# Side-chain swaps in an antibody against UPF0102 protein HMPREF9290_1074

The target was the Bacillota UPF0102 protein HMPREF9290_1074, or possibly one domain of it.

Target sequence: MTTYKKTVGDFGEDLVEEYLRNKGYDILYRNFRKPFGEIDIIARIDEIVVFVEVKTRKNKYFANPSEAVTISKQQKIIKASQAYLMENDLTDSIIRFDVAEVIRVDWEINYIENAF

Starting antibody Fv, with the heavy chain (HC) and light chain (LC) each numbered sequentially: VH: QVQLVESGGGVVRPGRSLRLSCAASGFTFSNYDMNWVRQAPGKGLEWVAYISSDGSDIYYRDSVKGRFTISRDDSKNTLYLQMNSLRTEDTAVYYCARNGVGIANPFIRLHYLLVWGLGTTVTVSS VL: DIVMTQSPLSLSVTPGEPASISCRSSQSLVNSYGLILLDWYLQKPGHSPQLLIYLVSLRGSGVPDRFSGSGSGTEYTLKISRVEAEDVGVYYCMQGLQFPYTFGQGTKLEIK

Predicted complex (target, then binder):
Amino acid sequence: MTTYKKTVGDFGEDLVEEYLRNKGYDILYRNFRKPFGEIDIIARIDEIVVFVEVKTRKNKYFANPSEAVTISKQQKIIKASQAYLMENDLTDSIIRFDVAEVIRVDWEINYIENAF
Amino acid sequence: QVQLVESGGGVVRPGRSLRLSCAASGFTFSNYDMNWVRQAPGKGLEWVAYISSDGSDIYYRDSVKGRFTISRDDSKNTLYLQMNSLRTEDTAVYYCARNGVGIANPFIRLHYLLVWGLGTTVTVSS
Amino acid sequence: DIVMTQSPLSLSVTPGEPASISCRSSQSLVNSYGLILLDWYLQKPGHSPQLLIYLVSLRGSGVPDRFSGSGSGTEYTLKISRVEAEDVGVYYCMQGLQFPYTFGQGTKLEIK
Repeated sequence: MTTYKKTVGDFGEDLVEEYLRNKGYDILYRNFRKPFGEIDIIARIDEIVVFVEVKTRKNKYFANPSEAVTISKQQKIIKASQAYLMENDLTDSIIRFDVAEVIRVDWEINYIENAF
Repeated sequence: QVQLVESGGGVVRPGRSLRLSCAASGFTFSNYDMNWVRQAPGKGLEWVAYISSDGSDIYYRDSVKGRFTISRDDSKNTLYLQMNSLRTEDTAVYYCARNGVGIANPFIRLHYLLVWGLGTTVTVSS
Repeated sequence: DIVMTQSPLSLSVTPGEPASISCRSSQSLVNSYGLILLDWYLQKPGHSPQLLIYLVSLRGSGVPDRFSGSGSGTEYTLKISRVEAEDVGVYYCMQGLQFPYTFGQGTKLEIK
């Protein structure tokens, strides 16, 4: 008897993936991890490779989206993005860093293009 | 395949002019910052000039300011270096070089030089 | 201008042995994102330079894992764990923090 459990974070990432697909993005990879950083979702639209940080919040009234991604976290995401591009022969791409906030009270997505 | 090919080098006397070209292929040229880097015979690498993807930021090393002009023609996928008032110390192999991946946020620039051309030789002698 | 100083300027290594090249900058190379804009290039004899290591420690495409970079502050090191014949050439560090970009003097690596 094996059951699968999804964490709140896993469900949030699934919702963001669906959101991106509905917006015409291709999903290239999920949960890319290196010792020096990690990326939740990697997607592509047109010529742009997009690195998405997914954050889950209780509701929309308690924090600003961009304040939640610290300089230290941004550094780690930027470094991990470079490793991904080199490993996948995507070094001739334009890249963008986005933040997706998942609001748990109603499961809405506040999506921020070019967040950093 | 991503490629940069320089041309326009030659032998000229001091005070004369040359225009170098760098033909880009295999990537969307207009998305990338570009550079010229030179290497005098038997010497190390020396950065010469930079132009941003949209052409709005241009920088030169001090020794070439006022004499060299970097430019780009995105419709021809070509980078240029106009070299006026050439001096013997400008003798070098000239490489064009592309910075790394283009990043949509202009405040994130990583500045590493990912793609290098084959080089073109400029000799300035009397 | 940020001065980049390499040592040694010449290195002769027995195949299979390690090699280490140092690069020192005249000031910090940290940008506003906390990234250190220090890269290493290899120029093999008769060839154009090629990116080897960028952002201190990230390997360029196709670069073998015997190459590693490290460092912080103003001191950086390129290491080759086991030198091979194909590693012959001149190694340059470069800072990309400020214009003008500046290179170290180069370190020529030869095989004994």

However plausible they look, the structures and binding effects described here were predicted, not measured.

Design 1. HC Asn105Pro was predicted to be strongly unfavorable for binding. In the starting antibody, this CDR-H3 asparagine rested against target Phe116, but with proline the complex could not be placed reliably. Proline restricts the backbone and lacks an amide hydrogen, so it may have disturbed the loop's shape. The starting antibody remained the working design.

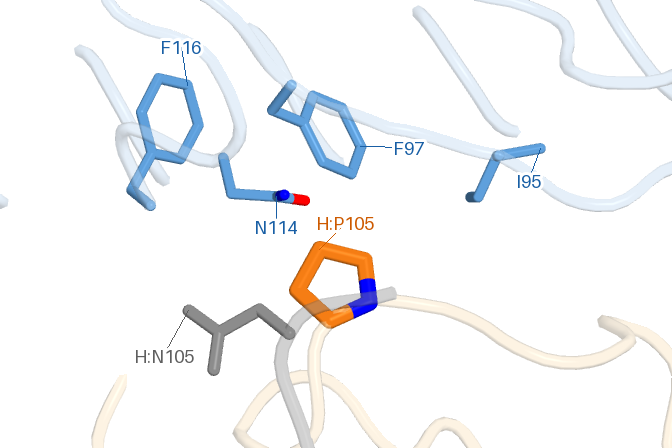
HC Asn105Pro, with the old side chain in gray, the new one in orange, and target Ile95, Phe97, Asn114 and Phe116 in blue. Dashes in these pictures mark polar contacts in a single prediction; the text counts only contacts that most of the models share.

Design 2. Here HC Asn105Val sharply lowered predicted binding. Again, no dependable binding arrangement emerged to show what became of the contact with target Phe116. Asparagine can adopt backbone angles that are difficult for both proline and beta-branched valine, which suggested that the loop relied on that freedom. The swap was dropped.

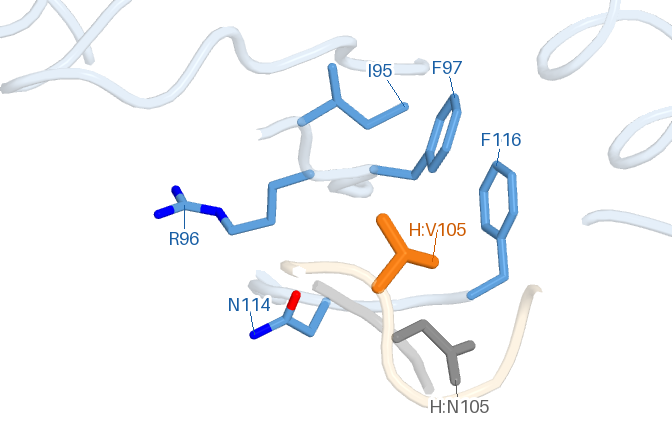
HC Asn105Val beside target Ile95, Arg96, Phe97, Asn114 and Phe116.

Design 3. If HC Ile103Phe/Ile108Gly went ahead, the prediction ran, the working design would be the better binder by far, so neither swap was kept. These CDR-H3 isoleucines had covered a hydrophobic patch, with HC Ile103 on target Ile95 and Phe97, and HC Ile108 on target Ile78, Phe97 and Phe116. The variant had no trustworthy pose. Crowding by phenylalanine or a cavity left by glycine could have been responsible.

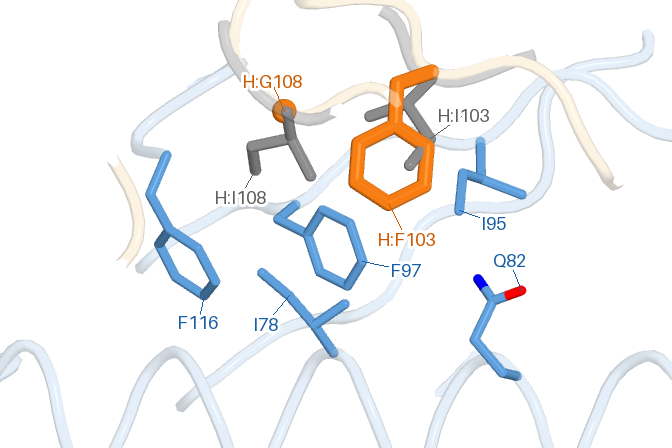
HC Ile103Phe/Ile108Gly with target Ile78, Gln82, Ile95, Phe97 and Phe116.

Design 4. Under LC Leu35Tyr/Tyr54Lys, modelled binding was far worse. Both original residues lay along a target helix. LC Leu35, in CDR-L1, touched target Gln75, Ile78 and Lys79, while the framework residue LC Tyr54 leaned on target Gln82 and Met86 and hydrogen-bonded to the former's backbone. The variant's placement was too uncertain to interpret. A bulky ring may have fitted poorly, or the new lysine may have been unwelcome near a helix already carrying a positive charge. The pair was discarded.

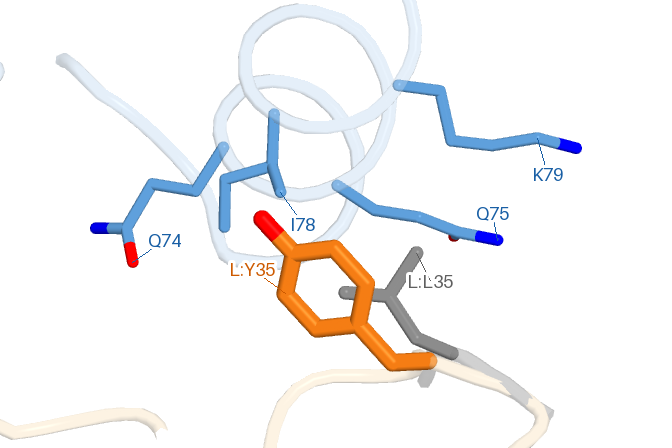
LC Leu35Tyr laid onto the earlier design's pose, with target Gln74, Gln75, Ile78 and Lys79.

Design 5. HC Ile108Met/Leu114Met amounted to a downgrade in predicted binding. Within CDR-H3, HC Met108 still reached target Ile78, Phe97 and Phe116, but HC Met114 only grazed target Met86 and Thr91, where leucine had sat firmly on the threonine. HC Arg98 gained a salt bridge to target Asp92, yet hydrogen bonds to the backbone of target Thr91 and Ser93 disappeared. Flexible methionines may have supported the loop less well than branched side chains, though their separate effects were unknown. The working design stood.

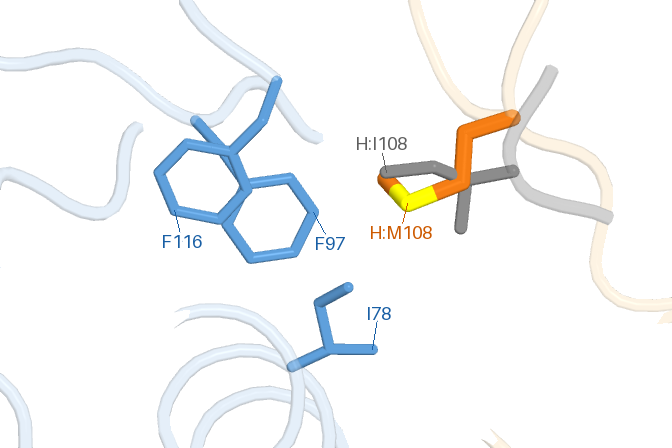
HC Ile108Met with target Ile78, Phe97 and Phe116.

Design 6. LC Gly34Leu came out as favorable for computed binding. The CDR-L1 glycine had offered a backbone hydrogen bond to target Gln75. Leucine instead laid its side chain against target Ile71 and Gln75, and neighboring LC Tyr33 also reached that isoleucine. Covering this nonpolar spot at the start of the helix probably outweighed the loss of the hydrogen bond and of HC Ile103's contact with target Phe97. This became the working design.

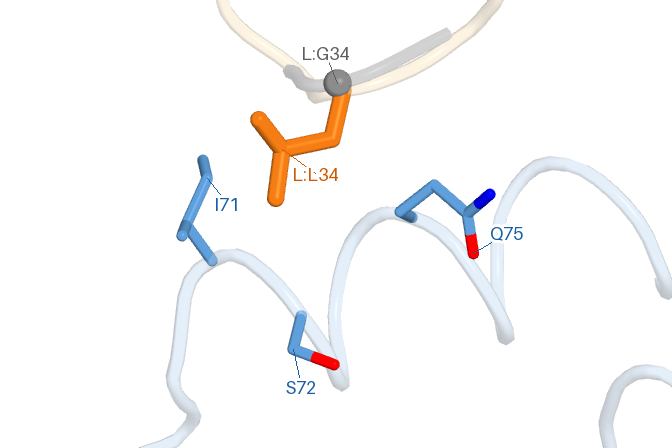
LC Gly34Leu with target Ile71, Ser72 and Gln75.

Design 7. Here HC Ala104Val raised predicted binding. Like alanine, valine paired its backbone with target Ile95 and rested against target Arg96. Nearby, HC Gly102 gained a backbone hydrogen bond to target Ser93, extending CDR-H3's pairing along the target strand. Farther off, LC Leu55 met target Gln82 and LC Ser57 hydrogen-bonded to target Lys79, although HC Leu114 left target Met86. A side chain larger than alanine may have seated the loop better. The swap was carried forward.

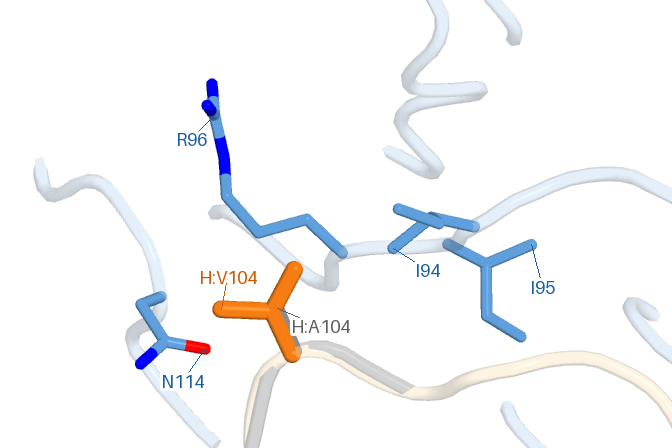
HC Ala104Val with target Ile94, Ile95, Arg96 and Asn114.

Design 8. Had HC Phe27Leu/LC Leu35Tyr been adopted, expected binding would have fallen far below that of the working design, which therefore stayed. HC Phe27, in CDR-H1, had touched target Asp92, and LC Leu35 had touched target Gln75 and Ile78. No credible complex emerged for the variant. Because LC Leu35Tyr also featured in design 4, a ring too large for its place against the helix was a reasonable suspect, but that swap was not tested alone.

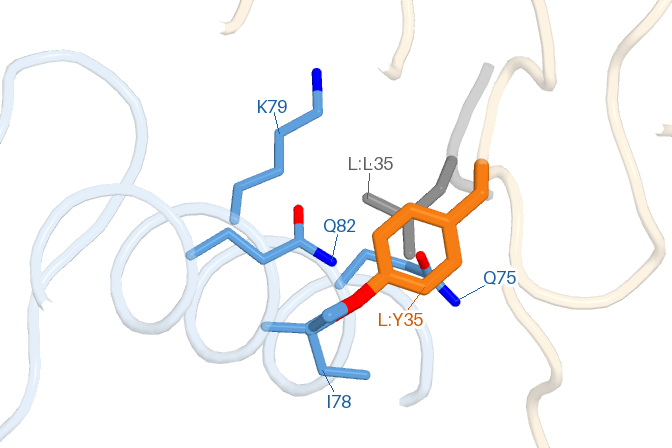
LC Leu35Tyr with target Gln75, Ile78, Lys79 and Gln82.

Design 9. Under HC Tyr32Phe/LC Ser57Asp, modelled binding was better. In CDR-H1, phenylalanine kept the ring against target Asp92 but gave up tyrosine's hydrogen bonds to the backbone of target Asp92 and Ser93. In CDR-L2, aspartate turned serine's hydrogen bond with target Lys79 into a salt bridge. The charge pairing was a plausible source of the gain, but neither swap could be credited separately. Both entered the working design.

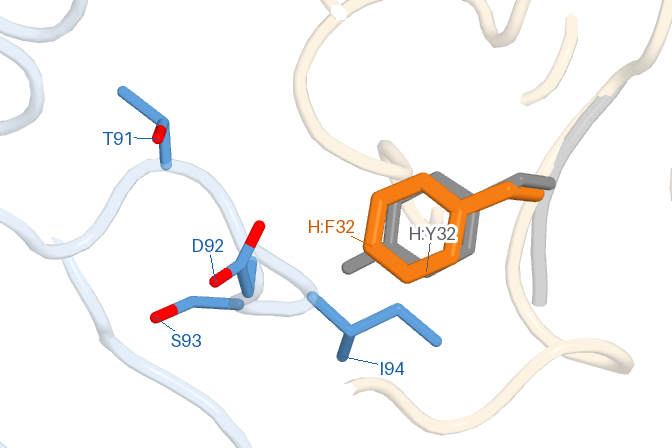
HC Tyr32Phe with target Thr91, Asp92, Ser93 and Ile94.

Design 10. HC Asn105Val, now made in the updated working design, was a predicted downgrade. This time the complex could be interpreted: valine lay against target Asn114, whereas asparagine had contacted target Phe116. The penalty was milder than in design 2, perhaps because the intervening swaps helped hold the antibody in place. Asparagine was retained.

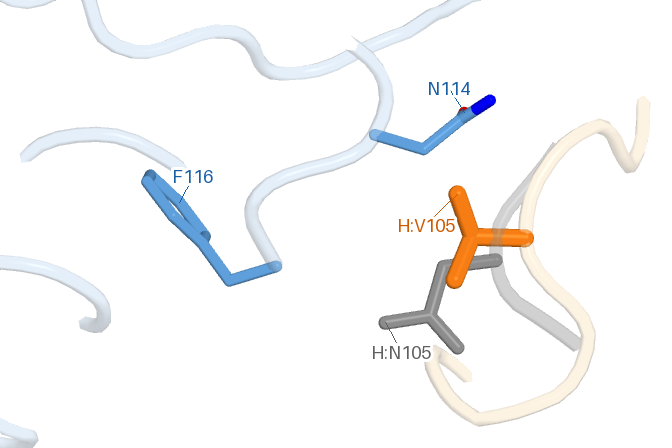
HC Asn105Val with target Asn114 and Phe116.

Design 11. HC Gly102Pro had no appreciable effect on computed binding. The CDR-H3 glycine had formed backbone hydrogen bonds with target Ser93 and Ile95. Proline, which has no amide hydrogen to donate, kept only the bond to Ile95 and set its ring against target Ser93 and Ile94. HC Ile103 and HC Leu114 regained target Phe97 and Met86, respectively, while HC Asn31 lost target Ile94. Gains and losses apparently cancelled, and glycine stayed.

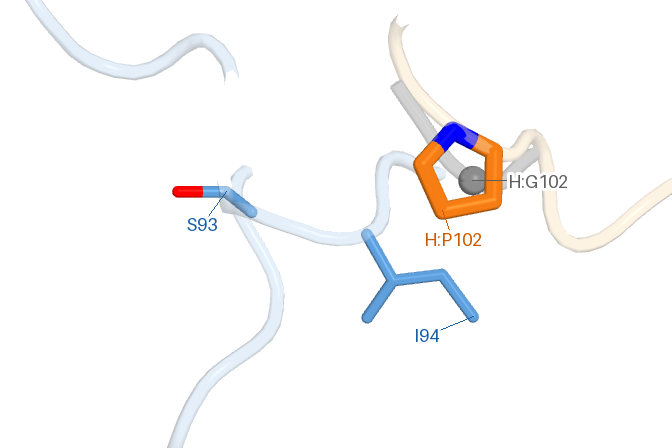
HC Gly102Pro with target Ser93 and Ile94.

Design 12. Here HC Asn31Trp kept predicted binding roughly steady. The CDR-H1 asparagine had touched target Ile94, and tryptophan spread onto target Glu47 and Ser93 as well. Those added partners are polar loop residues, so covering them with a large aromatic ring may have earned little. The swap was not taken up.

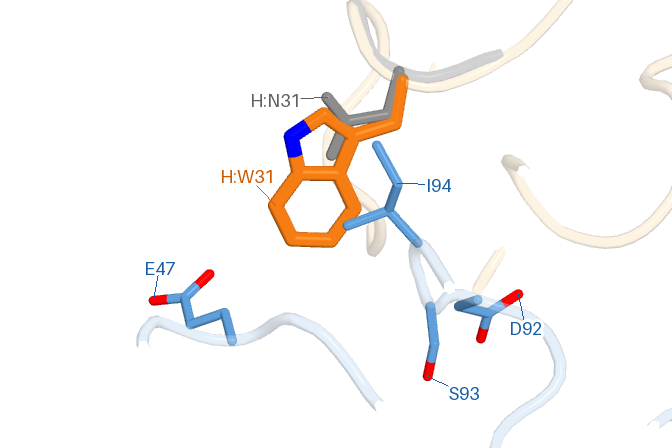
HC Asn31Trp with target Glu47, Asp92, Ser93 and Ile94.

Design 13. With LC Tyr54Asn in place, the variant was expected to roughly match the working design. The smaller framework side chain kept contact with target Met86 but lost tyrosine's packing and hydrogen bond at target Gln82. Neighbors seemed to compensate: LC Leu58 reached target Gln82, HC Tyr112 reached target Met86, and LC Ser61 traded packing on that methionine for a hydrogen bond to its backbone. Tyrosine stayed, though it appeared replaceable.

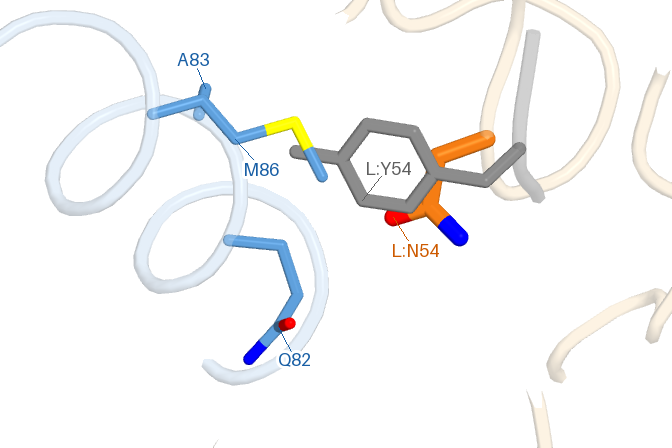
LC Tyr54Asn with target Gln82, Ala83 and Met86.

Design 14. Under HC Ile108Tyr/LC Ser61Val, computed binding was worse. HC Tyr108 kept target Ile78 and Phe116 and added a hydrogen bond to target Gln74, but it lost target Phe97, and HC Asn105 came away from target Phe116. In CDR-L2, valine touched target Met86 just as serine had. The contacts hinted that tyrosine suited the hydrophobic patch poorly, although a cost from valine could not be excluded. Both swaps were left behind.

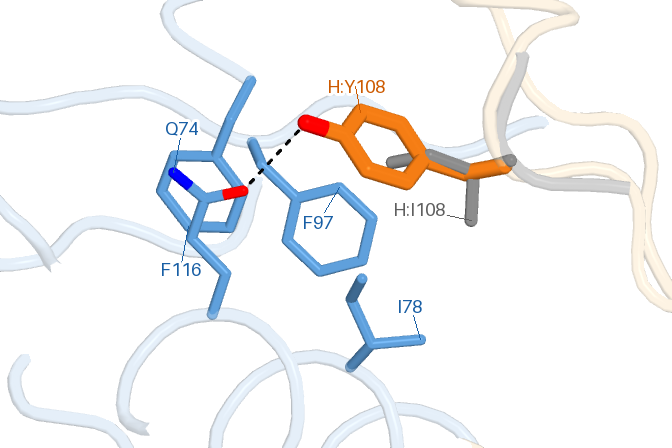
HC Ile108Tyr with target Gln74, Ile78, Phe97 and Phe116.

Design 15. HC Val104Glu was essentially a neutral swap for predicted binding. Glutamate preserved the backbone bond to target Ile95 and the contact with target Arg96, and also touched target Ile94. It formed no salt bridge with the arginine, despite their opposite charges. Together with design 7, this suggested that bulk beyond alanine mattered more than branching or charge. Valine remained.

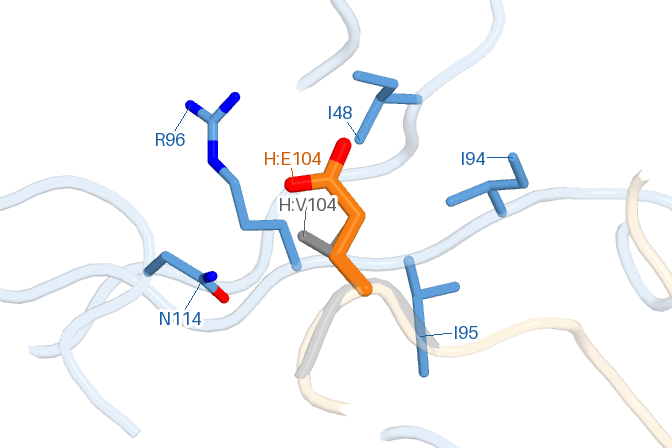
HC Val104Glu with target Ile48, Ile94, Ile95, Arg96 and Asn114.

Design 16. LC Arg59Trp made no real difference to modelled binding. Arginine and tryptophan alike merely brushed target Met86 from this CDR-L2 position, and LC Ser61 lost its contact with that methionine at no evident cost. The site was probably too peripheral for its chemistry to matter much. The working design was unchanged.

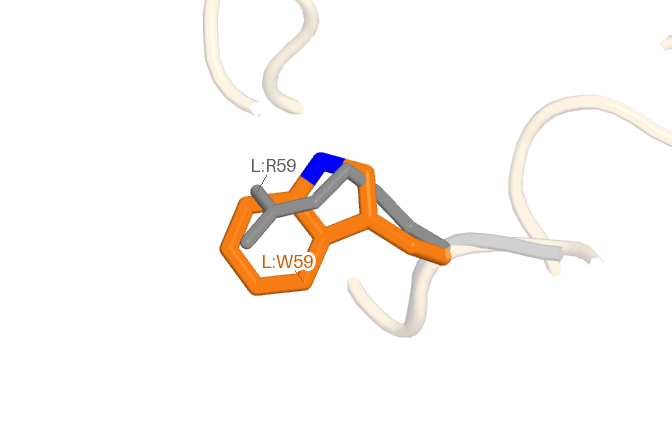
LC Arg59Trp, with no target residue close enough to be drawn.

Design 17. Here LC Leu55His lowered predicted binding. The CDR-L2 leucine had nestled against target Gln82, whereas histidine made only glancing contact with target Lys79, and LC Leu35 lost its hold on that lysine. A flat, more polar ring probably filled the space beside the helix less well. Leucine was kept.

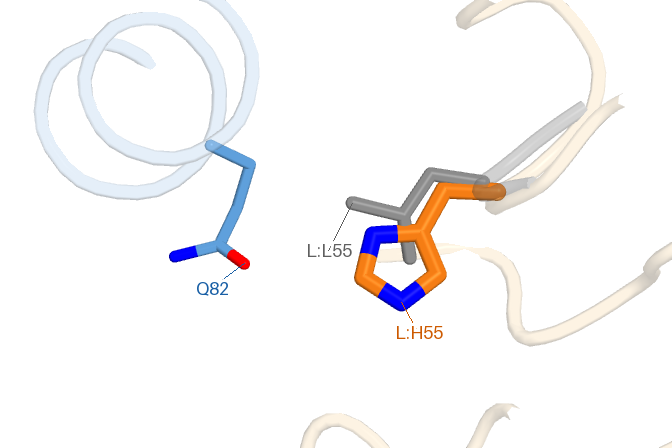
LC Leu55His with target Gln82.

The best overall was design 9, which carried HC Tyr32Phe/Ala104Val and LC Gly34Leu/Ser57Asp and was predicted to bind far better than the starting antibody.

Its sequence: VH: QVQLVESGGGVVRPGRSLRLSCAASGFTFSNFDMNWVRQAPGKGLEWVAYISSDGSDIYYRDSVKGRFTISRDDSKNTLYLQMNSLRTEDTAVYYCARNGVGIVNPFIRLHYLLVWGLGTTVTVSS VL: DIVMTQSPLSLSVTPGEPASISCRSSQSLVNSYLLILLDWYLQKPGHSPQLLIYLVDLRGSGVPDRFSGSGSGTEYTLKISRVEAEDVGVYYCMQGLQFPYTFGQGTKLEIK

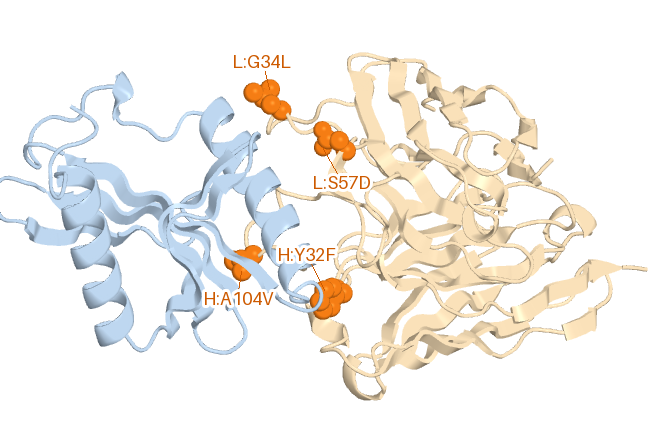
The whole final complex, with the target in pale blue, the antibody in pale orange, and side chains that differ from the start as orange spheres.

For this target, the predictions favored a CDR-H3 that paired its backbone with target Ser93 and Ile95, through HC positions 102 and 104, while covering the adjacent hydrophobic patch. Glycine or proline served at HC 102, and valine or glutamate at HC 104. Branched nonpolar residues at HC 101, 103, 108 and 110 covered target Ile78, Leu85, Ile95, Phe97 and Phe116, with asparagine preferred at HC 105. HC Arg98 added a salt bridge to target Asp92, and HC Tyr112 a hydrogen bond to target Gln82.

Along the target helix, the predictions favored leucine at LC 34 and LC 55. The best design also kept LC Leu35 and faced target Lys79 with LC Asp57, which arrived together with HC Phe32. The swaps to avoid were proline or valine at HC 105 and histidine at LC 55. Every design that replaced HC Ile108 or put tyrosine at LC 35 also lost ground, though always alongside another swap. Tryptophan at HC 31 or LC 59 brought no predicted benefit.